Editing a nanobody against a HicA domain toxin

The starting design was a 116-residue nanobody (VHH) modelled against a HicA domain protein, the toxin component of a toxin-antitoxin system. Every structure and binding effect here was computed, so none should be taken as a laboratory result.

Target sequence: MPYNALGDLYKIEVVKRLQKMGCNVKSVHALNLILEKMGILIHSGDHWLTSKNGVKYTIYSSQVFDADAWHPSIVDAVLEYLQNSGRA

Starting nanobody: EVQLQASGGGLVQAGGSLRLSCAASRSLSSFLRMGWYRQAPGKQRELVASITDSGLIYYPDSVKGRFAISRDNAENTVYLQMNSLKPEDTAVYYCNTVTSEREVFWGQGTQVTVSS

A model of the two together, with the target as the first chain:
């Protein structure tokens, strides 16, 4: 399933939804770079951490390994960011 | 421990409106998010509205523009205003919450039936 019992999205589903909306986001890594530019993720060594501003989109910190799932409003937030910034 | 009481369901004709209520046994300020879900016979439960403590709101395309989630902190109650109802909206509706301790609690369902 691309989402958990609460309807929160795994990052691969976020990528898929953005692609269906016409965004050129090819991978979870590409999504992570966008989320970093948005101030939602922080790159720390070999890991991605959820920033203070990013915790509103997830129940879990990125320090909980591969278990993080995102409030589905993140899709619209990324779309808006890409449209306003002229797309990366 | 959180108890959630959903109410406001009923039988309504297509095009009509209903407002569902979900009364919580704790202050809404202690929740990270609240949501409304529905389940029709033979289908998987689906999210139809979600609101977070920071005010983020989500609706799937099937209900966007017709449903509105809101909360009243003074009454410890979350609402789902459902407008322009369709027979496809017929389902049992459930509310839930995720607490600041990241515990998930579900309310009992309330039946919504939309006749054509």
């Amino acid at each position: 399933m691309p989402y958990n019992a609460l309807g929160d999205l795994y990052k691969i589903e976020v990528v898929k939804r953005l692609q269906k909306m016409g965004c050129n986001v090819k991978s979870v890594h590409a999504l992570n770079l966008i989320l970093e530019k948005m101030g939602i993720l922080i790159h720390s060594g070999d890991h991605w951490l959820t920033s203070k501003n990013g915790v509103k989109y997830t129940i879990y910190s990125s320090q909980v390994f591969d278990a993080d799932a995102w409030h589905p409003s993140i899709v619209d937030a990324v779309l808006e960011y890409l449209q306003n910034s002229g797309r990366a | 421990e959180v108890q959630l009481q959903a109410s406001g369901g009923g039988l309504v004709q297509a095009g009509g409106s209903l407002r569902l209520s979900c009364a919580a046994s704790r202050s809404l300020s202690s929740f990270l998010r609240m949501g409304w879900y529905r389940q029709a016979p033979g289908k998987q439960r689906e999210l139809v509205a979600s609101i977070t403590d920071s005010g983020l709101i989500y609706y799937p395309d099937s209900v966007k523009g017709r449903f509105a989630i809101s909360r009243d902190n003074a009454e410890n109650t979350v609402y789902l205003q459902m407008n322009s109802l369709k027979p496809e909206d017929t389902a049992v509706y459930y509310c839930n919450t995720v607490t600041s301790e990241r515990e998930v609690f579900w309310g009992q369902g309330t039946q919504v039936t939309v006749s054509s």

Numbering runs sequentially along each chain rather than following an antibody scheme. The nanobody's CDR2 lay against the target's K56, Y57, H71 and P72, while CDR3 covered target loop residues L6, I59 and Y60. In CDR1, R33 formed a salt bridge with the target's D8, and framework Y37 hydrogen-bonded to the backbone of target L6. Each step edited the binder that ranked best at the time, called the current lead.

1. The edit was L56→I in CDR2, where the leucine packed on the target's K56 and Y57. The binder ended up with weaker predicted binding, and the start remained the lead. Isoleucine kept both contacts, but binder S50 stopped packing on target H71. Branching closer to the backbone may have disturbed the local fit.

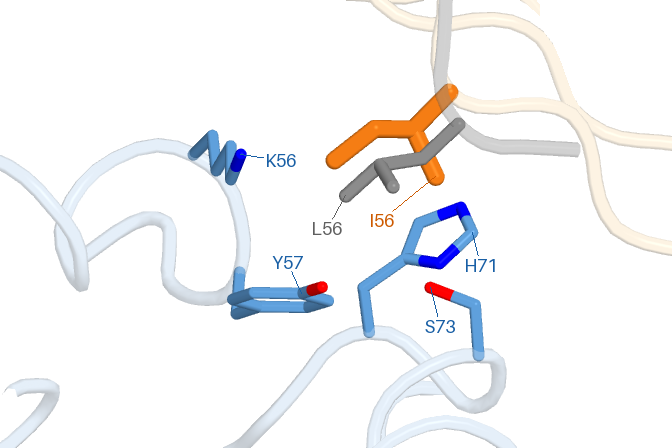
L56→I beside target K56, Y57, H71 and S73, with the old side chain gray, the new one orange and target residues blue. These views use one predicted model apiece and draw its polar contacts as dashes; the description keeps to bonds found in a majority of the models.

2. S50→G removed a CDR2 side chain that packed on and hydrogen-bonded to the target's H71. With this edit, the binder was expected to underperform the current lead, so it was dropped. No reliable pose emerged. Glycine has no hydroxyl to offer the histidine and loosens the backbone, and either could have mattered.

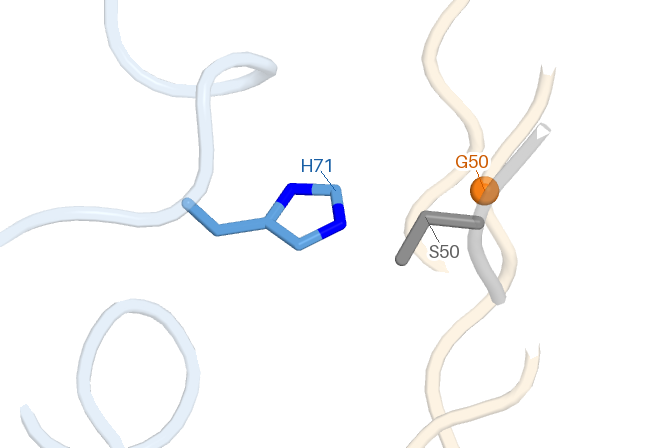
S50→G next to the target's H71.

3. L56→R came with R102→Q in CDR3. The leucine rested on target K56 and Y57, while the arginine packed on target I59 and Y60 and hydrogen-bonded to the I59 backbone. Predicted binding showed a large loss relative to the current lead, and neither edit was kept. The model could not place the binder confidently. A positive charge beside the target's lysine was one plausible problem, and the shorter reach at 102 another.

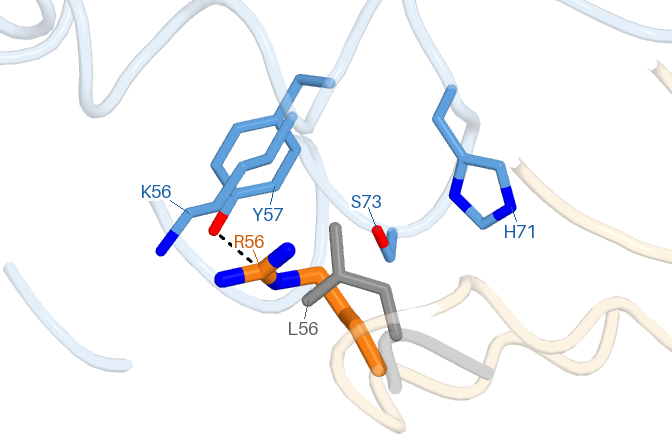
L56→R with target K56, Y57, H71 and S73.

4. This step paired T52→S in CDR2 with N96→Q in CDR3. The threonine packed on target H71, and the asparagine only grazed target L6. The binder came out far better in predicted binding and became the current lead. S52 hardly touched H71, while Q96 hydrogen-bonded to the backbone of target A5. Binder L47 and Y58 gained contacts with target Y3, as Y37 lost its hold on L6 and S50 its packing on H71. Glutamine's extra reach and serine's smaller bulk may have let the binder reseat, though their shares could not be separated.

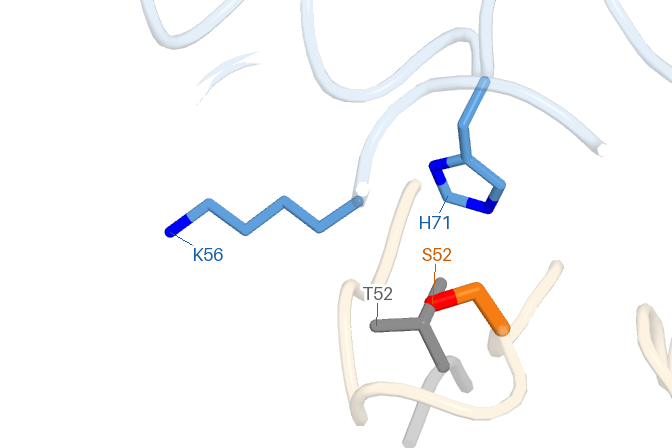
T52→S near the target's K56 and H71.

5. L32→P in CDR1 and S54→N in CDR2 replaced residues that just brushed target I59 and K56, respectively. Carrying both, the binder was predicted to fall short of the current lead, which stayed. Each new residue packed on its neighbor, and binder R33 gained packing on target L6, D8 and I59. However, binder L47 stopped packing on target Y3, and Y58 lost its hydrogen bond to Y3 and packing on target S73. Tightening one side may have cost more on the other.

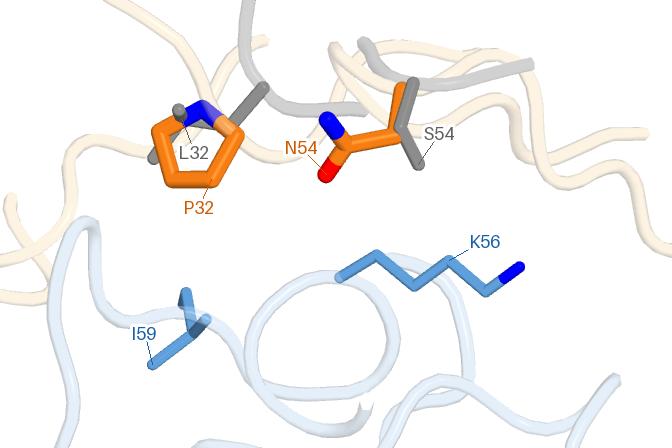
L32→P and S54→N with target K56 and I59.

6. Y58→T changed a CDR2 tyrosine that packed on the target's Y3, P72 and S73 and hydrogen-bonded to Y3 and R17. The computed result was a large loss in binding against the current lead, and the edit was discarded. There was no dependable pose. Threonine was probably too small to span the surface the ring had covered.

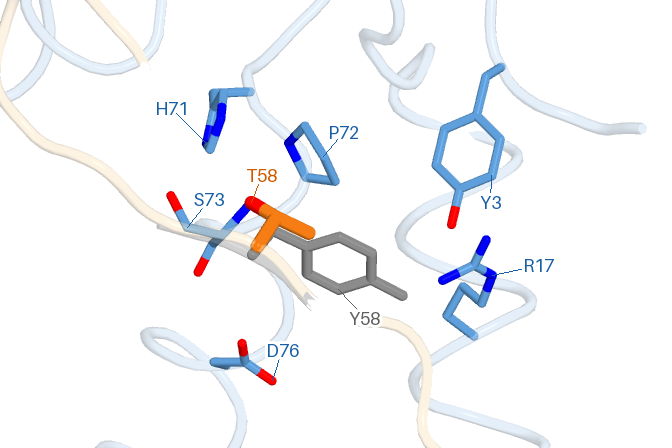
Y58→T laid onto the earlier pose, with target Y3, R17, P72 and S73.

7. L32→F was combined with I57→T in CDR2. The leucine barely reached target I59, and the isoleucine skimmed target H71 and S73. The binder ended up far worse in predicted binding, leaving the lead unchanged. Its placement was uncertain, and such light original contacts did not explain the loss.

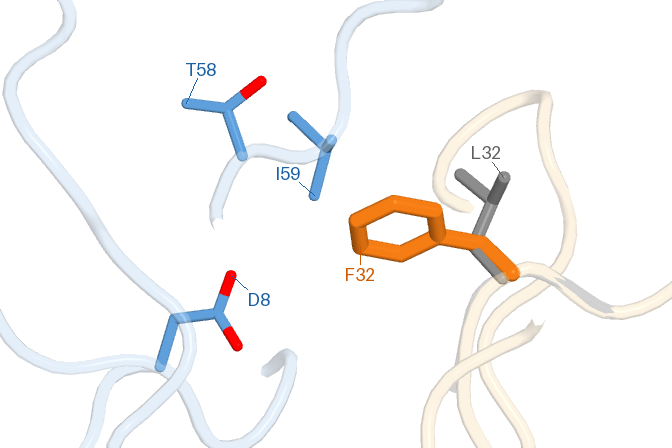
L32→F laid onto the earlier pose, with target D8, T58 and I59.

8. Y58→F came with S100→R in CDR3. The tyrosine packed on target Y3, P72 and S73 and hydrogen-bonded to Y3 and R17, while the serine had no steady target contact. With this pair, the binder was expected to outbind the current lead, and it took over. F58 kept the packing without the hydrogen bonds, suggesting that the ring mattered more than the hydroxyl. R100 made no steady contact either, so the contacts did not reveal the source of the gain.

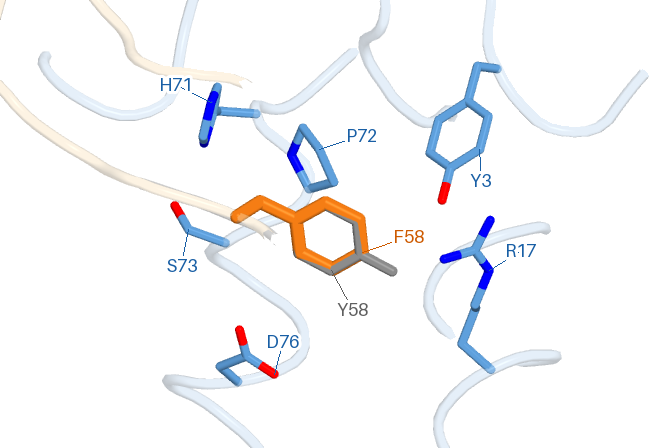
Y58→F among target Y3, R17, P72 and S73.

9. R102→E reversed the charge of a CDR3 residue that packed on the target's I59 and Y60. Predicted binding fell far below that of the current lead, so arginine stayed. Glutamate still packed on I59 but lost Y60. Arginine's long chain and flat, positive tip probably suited the aromatic neighbor better than a shorter, acidic group.

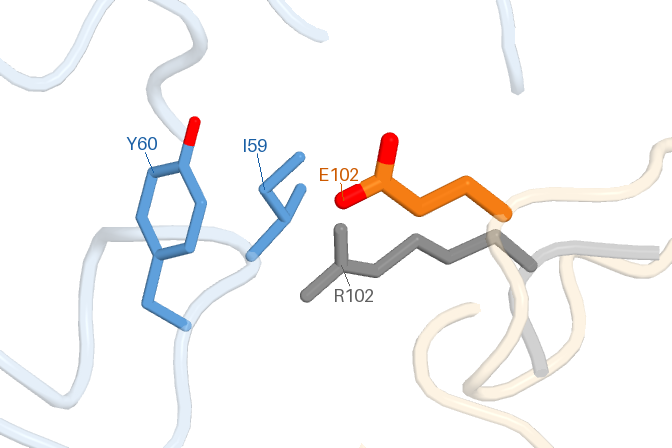
R102→E beside the target's I59 and Y60.

10. F58→P replaced the ring lying on target Y3, P72 and S73. The binder ended up binding far worse in the model, and the edit was dropped. No trustworthy pose was found. Proline lacks phenylalanine's reach and may also have distorted the CDR2 backbone.

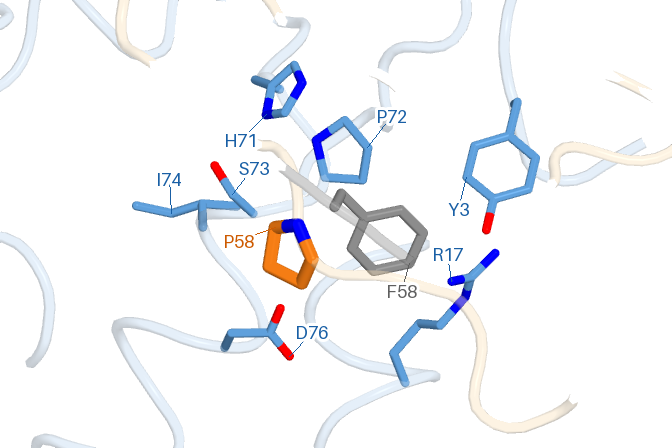
F58→P laid onto the earlier pose, with target Y3, P72 and S73.

11. F58→M and R102→K changed the residue packing on target Y3, P72 and S73 and the one packing on target I59 and Y60. With both included, the binder was predicted to trail the current lead badly, and neither was kept. The pose was unresolved. The edits preserved hydrophobicity and charge, respectively, but each removed a flat group, so shape may have mattered at either site.

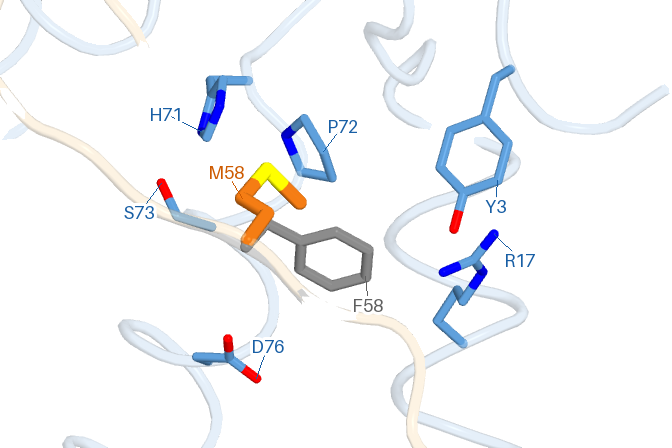
F58→M laid onto the earlier pose, with target Y3, P72 and S73.

12. V98→A shortened a CDR3 side chain that packed on the target's L6. The computed result was a gain in binding, making this the current lead. Alanine still packed on L6, and binder R100 now hydrogen-bonded to the backbone of target I59 and Y60 and packed on S61. Less bulk at 98 probably let CDR3 settle where the arginine could reach the target loop.

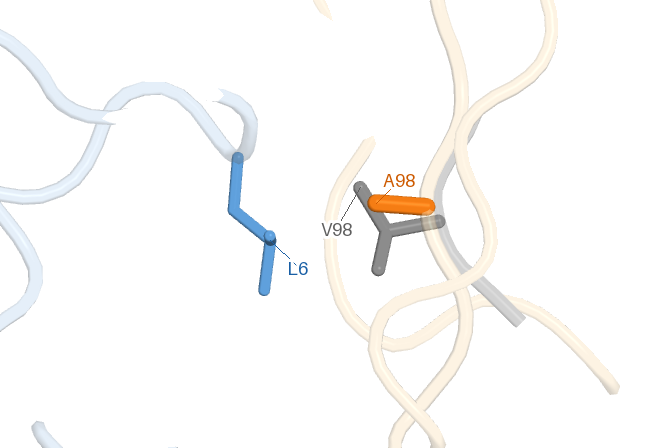
V98→A against the target's L6.

13. L56→I was tried on this newer design, where the leucine packed on target H71 as well as K56 and Y57. The binder ended up far weaker in the prediction, and leucine stayed. Isoleucine held K56 and Y57 but missed H71. As in step 1, an H71 contact disappeared, suggesting that side-chain shape mattered here even at equal size.

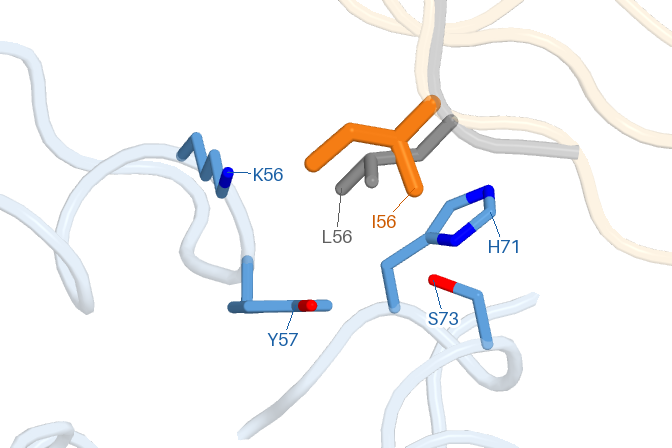
L56→I with target K56, Y57, H71 and S73.

14. L32→E and L56→F replaced two leucines, the first packing on target I59 and the second on target K56, Y57 and H71. With these edits, the binder was expected to fall well behind the current lead, and both were discarded. It had no convincing pose. A charge against hydrophobic I59 or an oversized ring at 56 could have been responsible.

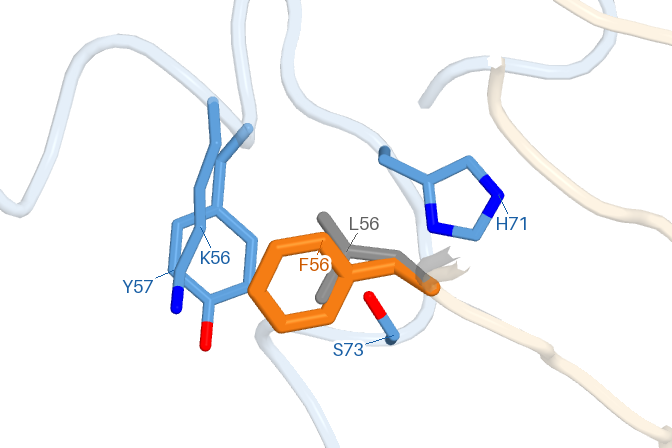
L56→F laid onto the earlier pose, with target K56, Y57, H71 and S73.

15. L56→T was paired with Q96→R. The leucine sat on target K56, Y57 and H71, and the glutamine hydrogen-bonded to the backbone of target A5. Modelled binding showed a large loss, so the current lead stood. The binder could not be positioned with confidence. Threonine may have covered too little surface, or arginine may have been too long for the glutamine's place.

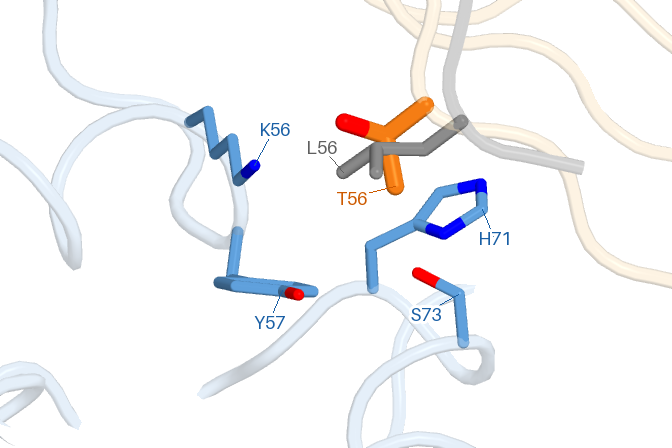
L56→T near target K56, Y57, H71 and S73.

16. F58→L came with R100→H. The phenylalanine packed on target Y3, P72 and S73, while the arginine hydrogen-bonded to the backbone of target I59 and Y60 and packed on S61. Predicted binding ended up far worse, and neither edit was kept. Again no firm pose emerged. Leucine lacks a flat face and histidine lacks arginine's reach, so either could have hurt.

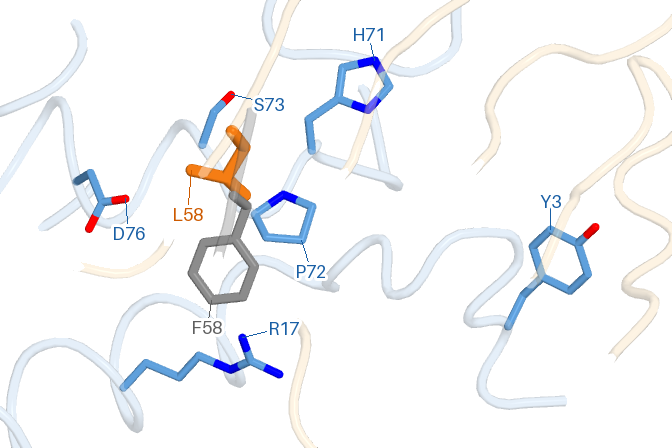
F58→L among target Y3, R17, P72 and S73.

The best design overall came from step 12 and carried T52→S, Y58→F, N96→Q, V98→A and S100→R. It was predicted to bind far better than the start, with a confidently modelled interface.

Final nanobody: EVQLQASGGGLVQAGGSLRLSCAASRSLSSFLRMGWYRQAPGKQRELVASISDSGLIFYPDSVKGRFAISRDNAENTVYLQMNSLKPEDTAVYYCQTATREREVFWGQGTQVTVSS

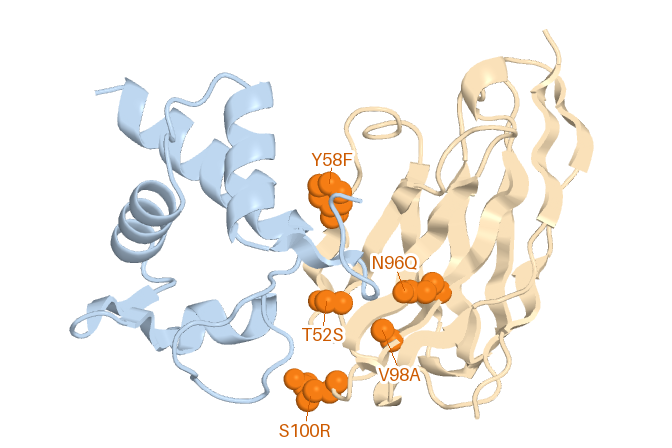
The final complex, with the target pale blue, the binder pale orange and side chains that differ from the start as orange spheres.

For this target, the predictions favored an aromatic ring at binder position 58 over the target's Y3, P72 and S73, with no need for a hydroxyl. They favored leucine at 56 against target K56, Y57 and H71, and serine at 50 to hydrogen-bond to H71. In CDR3, they favored a small residue at 98 on target L6, with arginines at 100 and 102 along the target's I59 loop. Glutamine at 96, bonding to the target's A5 backbone, was favored together with serine at 52. Unedited binder residues completed the modelled interface: R33 and K64 formed salt bridges with target D8 and D76, and L32 and L47 packed on target I59 and Y3.

The clearest things to avoid, judging by predictions for single edits, were glycine at 50, isoleucine at 56, threonine or proline at 58, and glutamate at 102. Other replacements at 32, 54, 56, 57, 58, 96, 100 and 102 lost ground only as members of pairs, so the case against each was less certain.